# A nanobody against UPF0235 protein CL469_00980

The target is UPF0235 protein CL469_00980 from an Acidimicrobiaceae bacterium.

Target sequence: MENSCIIEARVIPRAQEQKILLQGEIIKIRITEAPVGGRGNESVCRILAKSLKIPKYLISIRSGHKSKKKRVLIEGLSEHEVKKRLSKLAD

Starting nanobody, numbered sequentially along the chain: EVQLVESGGGLVQTGGSLRLSCTASGSLSRFDAMGWYRQVPGTQYELVAGILSSGKALYEDSVKGRFTISRDNAKNTLYLQMNSLKPEDTGMYYCAGWDFSTSSASWGQGTQVTVSS

Predicted complex (target, then binder):
Amino acid sequence: MENSCIIEARVIPRAQEQKILLQGEIIKIRITEAPVGGRGNESVCRILAKSLKIPKYLISIRSGHKSKKKRVLIEGLSEHEVKKRLSKLAD
Amino acid sequence: EVQLVESGGGLVQTGGSLRLSCTASGSLSRFDAMGWYRQVPGTQYELVAGILSSGKALYEDSVKGRFTISRDNAKNTLYLQMNSLKPEDTGMYYCAGWDFSTSSASWGQGTQVTVSS
């Protein structure tokens, strides 16, 4: 039996640096690319994998490929654990 | 740290089969996720197949139906059965395991697979 979750990520495009912010219950992901297209979506997955310290193949975009609001599947972690790990990145 | 060692690579003709093994010096059950990756020199590592501790397997599209990932916890071994091999499957194959509780990953040193036309 596996724990998996779908999170909603709010993409902040054209930022000067790549960064994840957990602001309340909202997961915000700053990327340097435009908010749509393959490069932006790849960056979202790569940044999440790095921040959660899990392999990238467990992360995929389920909807919102052309939107700043993306629903992202994370396999192997519950939503609680995802947010717990992301909260440790906040100063 | 758990050491991972790959074996079973070699030279095989198009259409042939190979079975790769990845043996751990400790318990495989510590890994929440494991995977086989491959690299052609000068390229990035690419996932071939992954497996979660639940047994759920995930495959790269180009190998679906041809490759099977499995693990045998009693033998501390991860397997990759590769059937219907193609020249584009040529590369160095690496075993990797992730322990989510320690946020750590282990990688093997690789085994060469060469598929001739």

All structures and effects on binding described here are computed predictions, not measurements.

## 1. Lys56→Arg

Lys56, in the binder's CDR2, forms a salt bridge with target Glu75. With arginine in its place, predicted affinity is about the same, and the starting design remains the parent, the best design so far. Arginine keeps the bridge, and binder Trp98 gains a contact with target Ile54. Either positive side chain seems able to serve the glutamate.

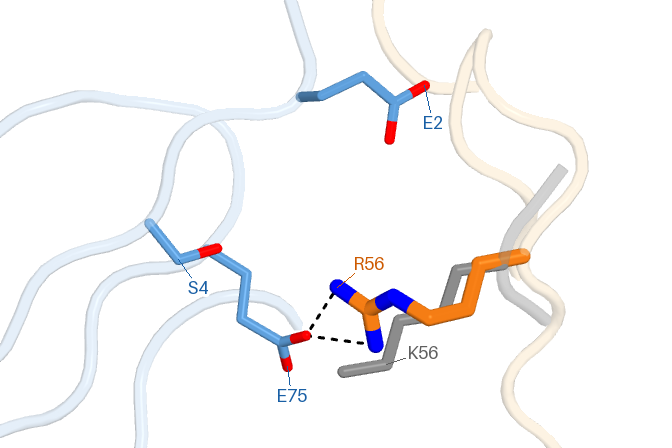
Lys56→Arg near target Glu2, Ser4 and Glu75, with the old side chain in gray, the new one in orange and target residues in blue. Only one of the repeated predictions is pictured each time, with dashes for its possible hydrogen bonds; the description keeps to bonds found in a majority of the models.

## 2. Gly50→Arg

Gly50, also in CDR2, only grazes target Tyr57. The arginine variant ranks far lower and is dropped. The prediction finds no reliable arrangement for the complex, so there are no new contacts to read. Glycine has no side chain, and the space it leaves may be needed for the target's tyrosine.

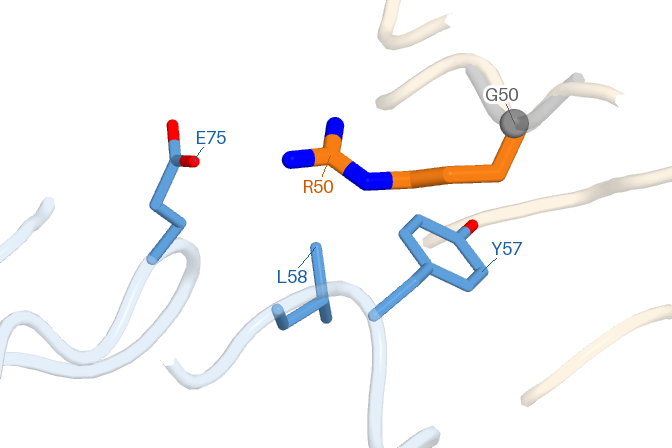
Gly50→Arg laid onto the parent's pose, beside target Tyr57, Leu58 and Glu75.

## 3. Gly50→Phe

The same binder glycine, at the edge of target Tyr57, now becomes phenylalanine. Computed binding goes down sharply, and the parent stands. Again the complex cannot be modelled with confidence. Since a neutral ring fares as poorly as a charged chain, bulk is the likelier problem.

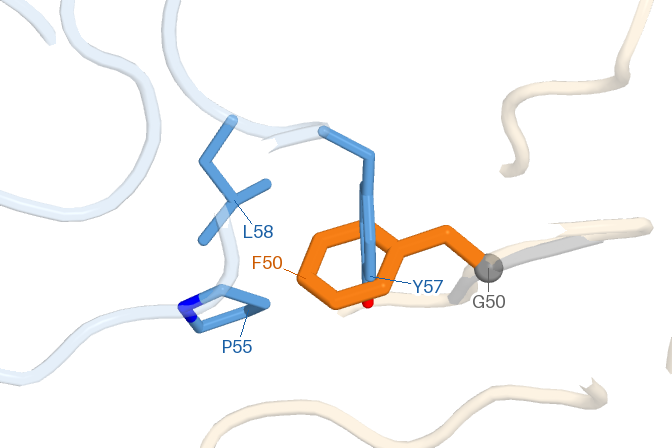
Gly50→Phe superimposed on the parent's pose, with target Pro55, Tyr57 and Leu58.

## 4. Leu58→His

The binder's Leu58, in CDR2, rests against target Tyr57. Histidine here comes out far ahead in the prediction, and this variant becomes the parent.

His58 keeps the tyrosine contact and adds a hydrogen bond to target Glu75. Elsewhere, binder Ala33 meets target Pro55, the backbone of binder Ile51 hydrogen-bonds to Tyr57, and binder Trp98 reaches target Ile54. A flat ring with polar nitrogens probably suits a site lying between an aromatic residue and a carboxylate, and may help the neighboring contacts settle.

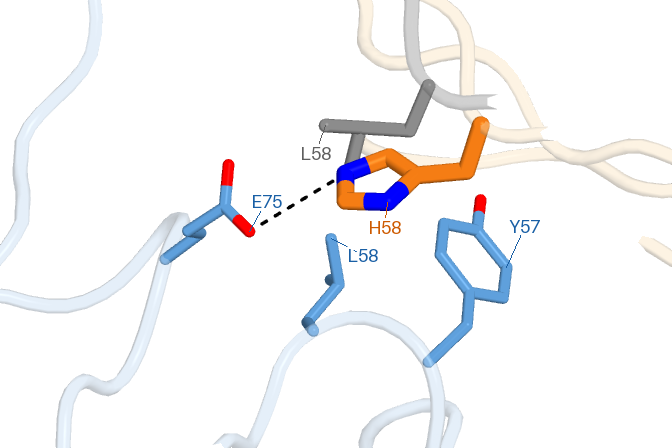
The binder's Leu58→His beside target Tyr57, Leu58 and Glu75.

## 5. Asp32→Asn/Ser103→Glu

Binder Asp32, in CDR1, has no stable contact with the target, while Ser103, in CDR3, lies against target Lys53. Together the substitutions are predicted to boost binding, and both pass into the new parent.

Asn32 likewise has no steady partner. Glu103 keeps the Lys53 contact and extends to target Arg85, packing against it and forming a salt bridge. An acid between two basic residues is a plausible source of the gain, but neither substitution is tested alone.

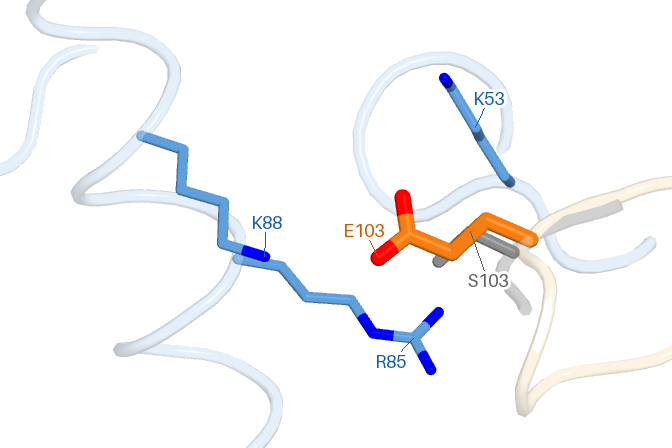
Ser103→Glu among target Lys53, Arg85 and Lys88.

## 6. His58→Ile

Binder His58 contacts target Tyr57 and hydrogen-bonds to Glu75. Predicted affinity is much lower with isoleucine, so histidine stays. Ile58 still touches the tyrosine but, like the original leucine, has no polar group to offer the glutamate. Nonpolar packing alone appears to meet only part of this site's needs.

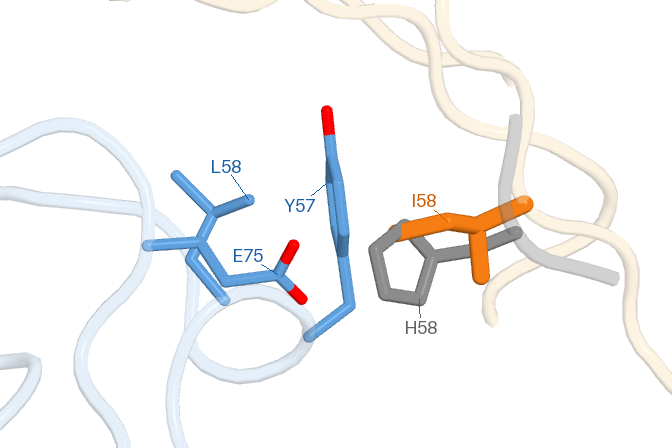
His58→Ile with target Tyr57, Leu58 and Glu75.

## 7. Trp98→Met

Trp98, in the binder's CDR3, covers target Ile54 and Pro55. Methionine puts the design far behind in the prediction and is not kept.

Met98 reaches only Pro55. The binder also loses Ala33's contact with Pro55, Ile51's backbone bond to Tyr57 and Glu103's packing against Arg85. A slim, flexible chain probably cannot replace the broad, rigid indole, which seems to steady the interface beyond its own contacts.

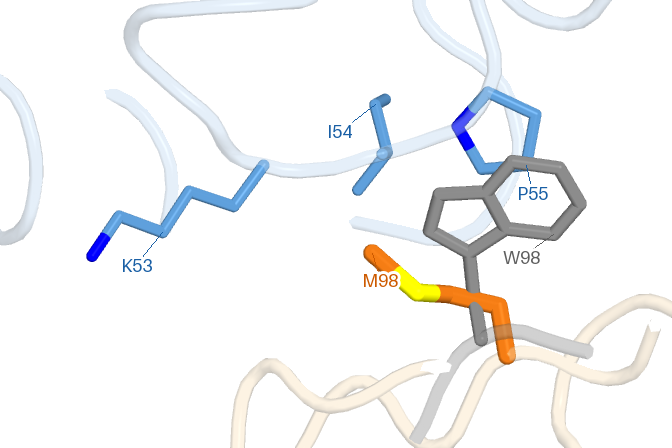
Trp98→Met next to target Lys53, Ile54 and Pro55.

## 8. Met34→Ile

Met34, in CDR1 of the binder, hydrogen-bonds through its backbone to target Tyr57. The isoleucine variant ranks lower, leaving the parent in place.

Ile34 hardly reaches the tyrosine, and binder Ile51 loses its own backbone bond to that residue. Isoleucine branches close to the main chain and may shift it slightly. A side chain can thus matter even where the backbone makes the contact.

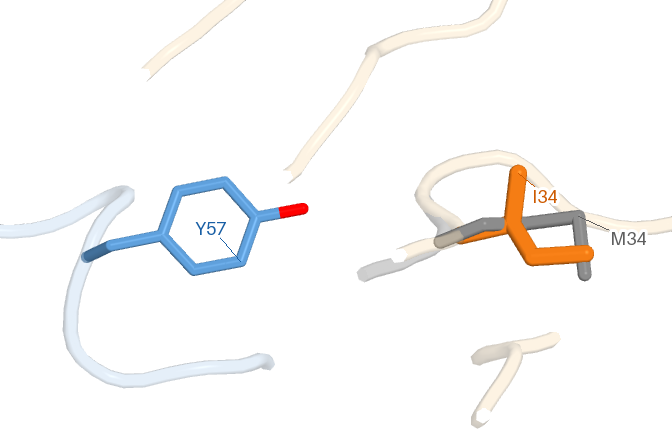
Met34→Ile beside target Tyr57.

## 9. Phe100→Val

Binder Phe100, in CDR3, nestles among target Ile54, Pro55, Leu58, Gly76 and Leu77, and its backbone hydrogen-bonds to Arg85. Valine is predicted to diminish binding greatly, and phenylalanine is retained. The variant yields no dependable model of the complex. Valine is hydrophobic too, but is presumably too small to fill this largely nonpolar site.

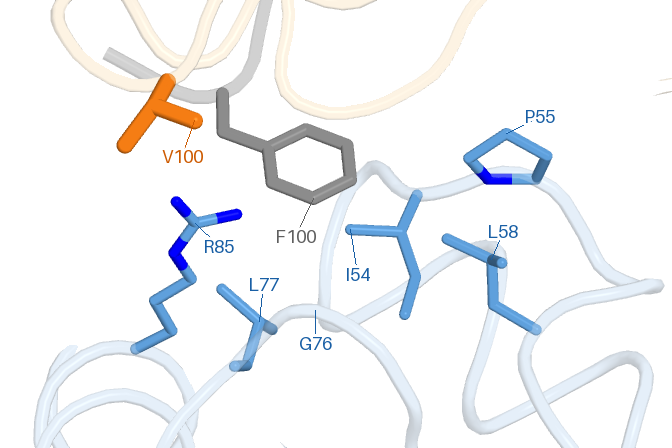
Phe100→Val amid target Ile54, Pro55, Leu58, Gly76, Leu77 and Arg85.

## 10. Leu52→Asn

In CDR2, binder Leu52 lies against target Glu2 and Leu58. Computed binding goes down with asparagine, and the parent is unchanged.

Asn52 trades those contacts for a hydrogen bond to target Glu75, and binder Asn32 gains one to Glu2. Meanwhile binder Phe100 loses target Pro55, and binder Glu103 comes close to the like-charged target Glu81. The new hydrogen bonds apparently do not repay the lost packing and the possible repulsion.

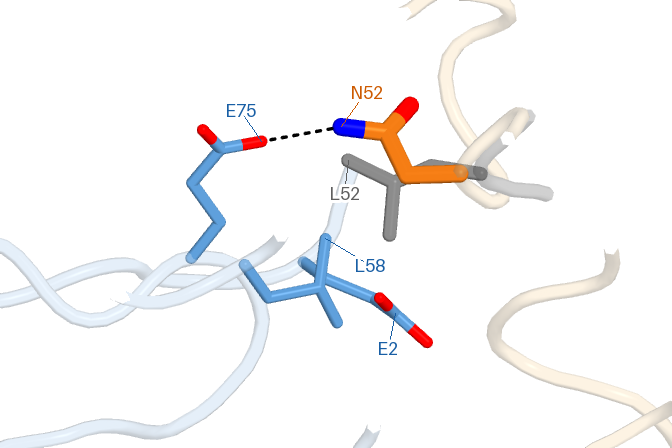
Leu52→Asn near target Glu2, Leu58 and Glu75.

## 11. Gly50→Thr

Threonine, a small polar residue, replaces binder Gly50, which just brushes target Tyr57. The variant ranks far below the parent and is set aside. As with arginine and phenylalanine, no trustworthy binding geometry emerges. Three such different side chains faring alike suggests that there is almost no room here, or that the backbone needs glycine's freedom.

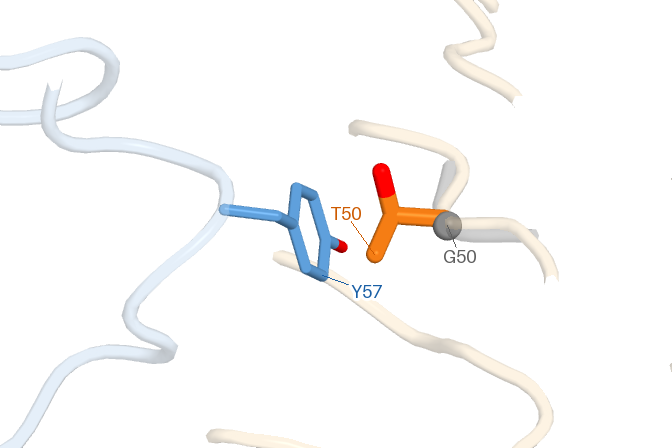
Gly50→Thr laid onto the parent's pose, next to target Tyr57.

## 12. Ile51→Leu/Phe100→Val

Binder Ile51, in CDR2, makes a backbone hydrogen bond to target Tyr57. Phe100 occupies the site lined by target Ile54, Pro55, Leu58, Gly76 and Leu77, with its backbone bonded to Arg85. Predicted affinity is far lower for the pair, and neither is adopted.

Leu51 scarcely touches Tyr57. Val100 keeps Ile54, Leu77 and the Arg85 bond but no longer reaches the rest of the site. Binder Ala33 loses target Pro55, and binder Trp98 loses Ile54. Valine alone already ranks far lower, so it could explain the result, and the effect of Leu51 remains unknown.

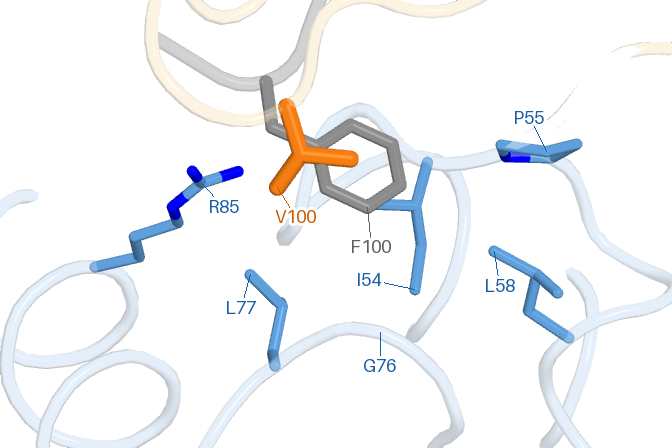
Phe100→Val with target Ile54, Pro55, Leu58, Gly76, Leu77 and Arg85.

## 13. His58→Tyr/Glu103→Phe

Binder His58 sits against target Tyr57 and hydrogen-bonds to Glu75, while Glu103 contacts target Lys53 and Arg85, forming a salt bridge with the latter. This double variant comes out behind in the prediction, so the parent carries on.

Binder Tyr58 preserves histidine's interactions and adds packing against target Leu58 and Glu75. Phe103 touches both basic residues but cannot form the salt bridge, and binder Phe100 loses target Leu58. The missing charge pair or crowding by the larger tyrosine could be responsible, and this trial cannot separate them.

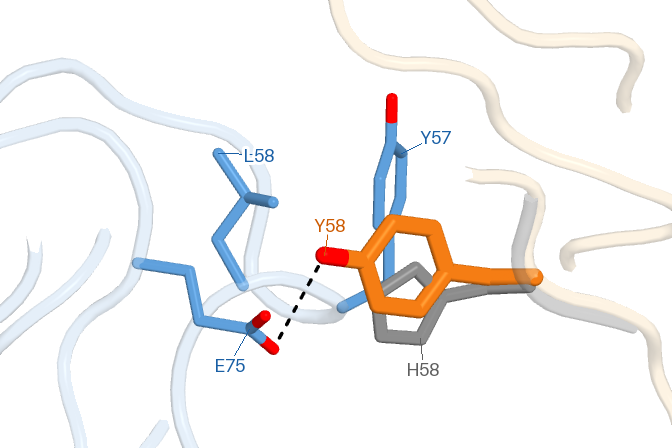
His58→Tyr beside target Tyr57, Leu58 and Glu75.

## 14. Ala33→Gln

The methyl group of binder Ala33, in CDR1, faces target Pro55. With glutamine, computed binding goes down steeply, and alanine stays. The prediction cannot place this variant on the target with confidence. A longer, polar side chain probably does not fit where the two surfaces approach so closely.

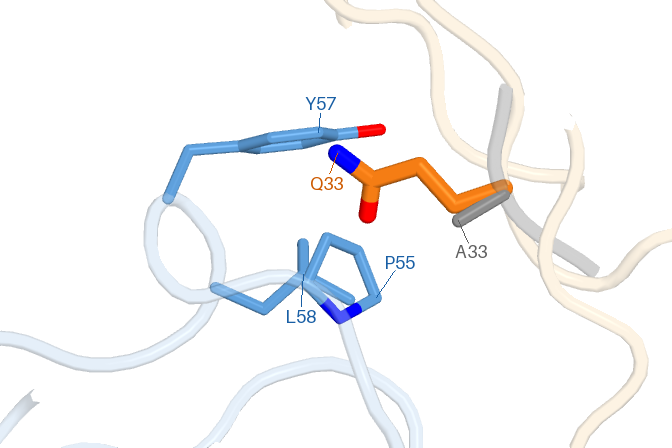
Ala33→Gln superimposed on the parent's pose, with target Pro55, Tyr57 and Leu58.

## 15. Ser54→Arg

Binder Ser54, in CDR2, hydrogen-bonds to target Glu2. The arginine variant ranks about level with the parent, which is kept.

Arg54 lies along target Met1 and Glu2, hydrogen-bonds to the backbone of Met1 and uses its own backbone to bond to Glu2. These extra contacts bring no predicted gain, perhaps because a chain terminus tends to be mobile and exposed to water.

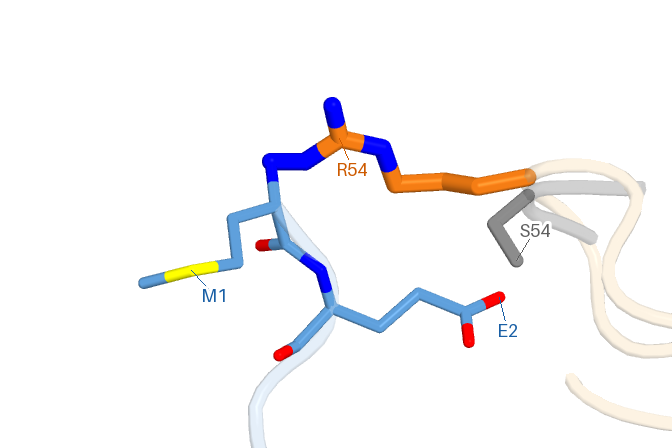
Ser54→Arg at target Met1 and Glu2.

## 16. Phe100→Ile/Glu103→Gln

Both positions are in the binder's CDR3. Phe100 spans target Ile54, Pro55, Leu58, Gly76 and Leu77 and bonds through its backbone to Arg85, with which Glu103, lying beside target Lys53, forms a salt bridge. The combination is predicted to diminish binding markedly and is not carried forward.

Like valine, Ile100 retains only Ile54, Leu77 and the backbone bond. Gln103 still touches Lys53 and Arg85 but lacks the charge for a bridge. Binder Ala33 again loses target Pro55, and binder Trp98 loses Ile54. The resemblance to trial 12 points toward an underfilled site at position 100, though the lost charge may contribute.

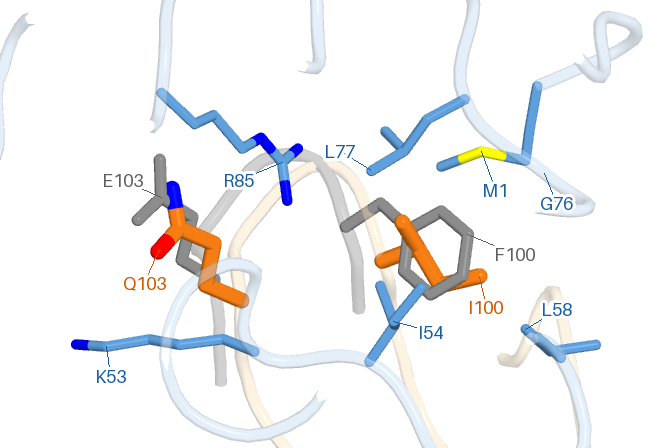
Phe100→Ile/Glu103→Gln among target Met1, Lys53, Ile54, Leu58, Gly76, Leu77 and Arg85.

## The final design

The best design is the parent established in trial 5, carrying Asp32→Asn/Leu58→His/Ser103→Glu. It ranks far higher than the starting nanobody, and its interface is predicted with confidence.

Final sequence: EVQLVESGGGLVQTGGSLRLSCTASGSLSRFNAMGWYRQVPGTQYELVAGILSSGKAHYEDSVKGRFTISRDNAKNTLYLQMNSLKPEDTGMYYCAGWDFSTESASWGQGTQVTVSS

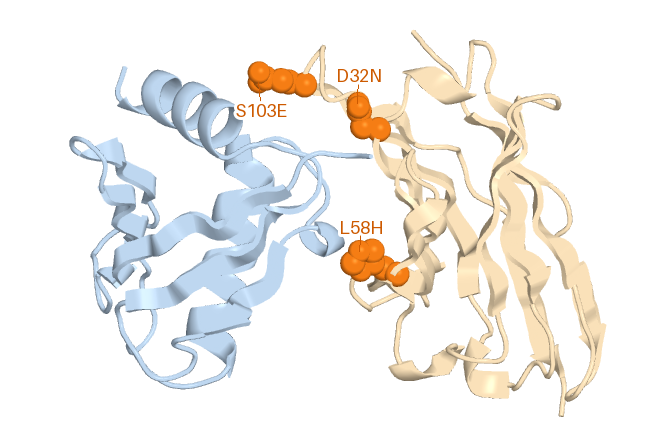
The whole final complex, with the target in pale blue, the binder in pale orange and side chains that differ from the start as orange spheres.

## What this target wants from a binder

The predictions favor large aromatic side chains in CDR3: Trp98 over the target's Ile54–Pro55 loop, and Phe100 in the adjoining site that extends to target Leu58, Gly76 and Leu77. Every variant with a smaller aliphatic residue at either position ranks far lower.

Around target Tyr57, they favor a close fit, with binder Gly50 leaving room, Ala33 staying small against neighboring Pro55, and Met34 and Ile51 supplying backbone hydrogen bonds. Binder position 58 does best with histidine, which both packs against the tyrosine and hydrogen-bonds to target Glu75. Binder position 52 prefers leucine to asparagine.

Among the polar contacts, lysine and arginine at binder position 56 pair equally well with Glu75, and position 54 accepts serine or arginine. Glutamate at 103 complements target Arg85, although its benefit is never separated from that of Asn32.

The changes to avoid, according to these predictions, are added bulk at binder positions 33 and 50, smaller side chains at 98 and 100, isoleucine at 34, a purely aliphatic residue at 58, and exchanging the nonpolar packing at 52 for a hydrogen bond.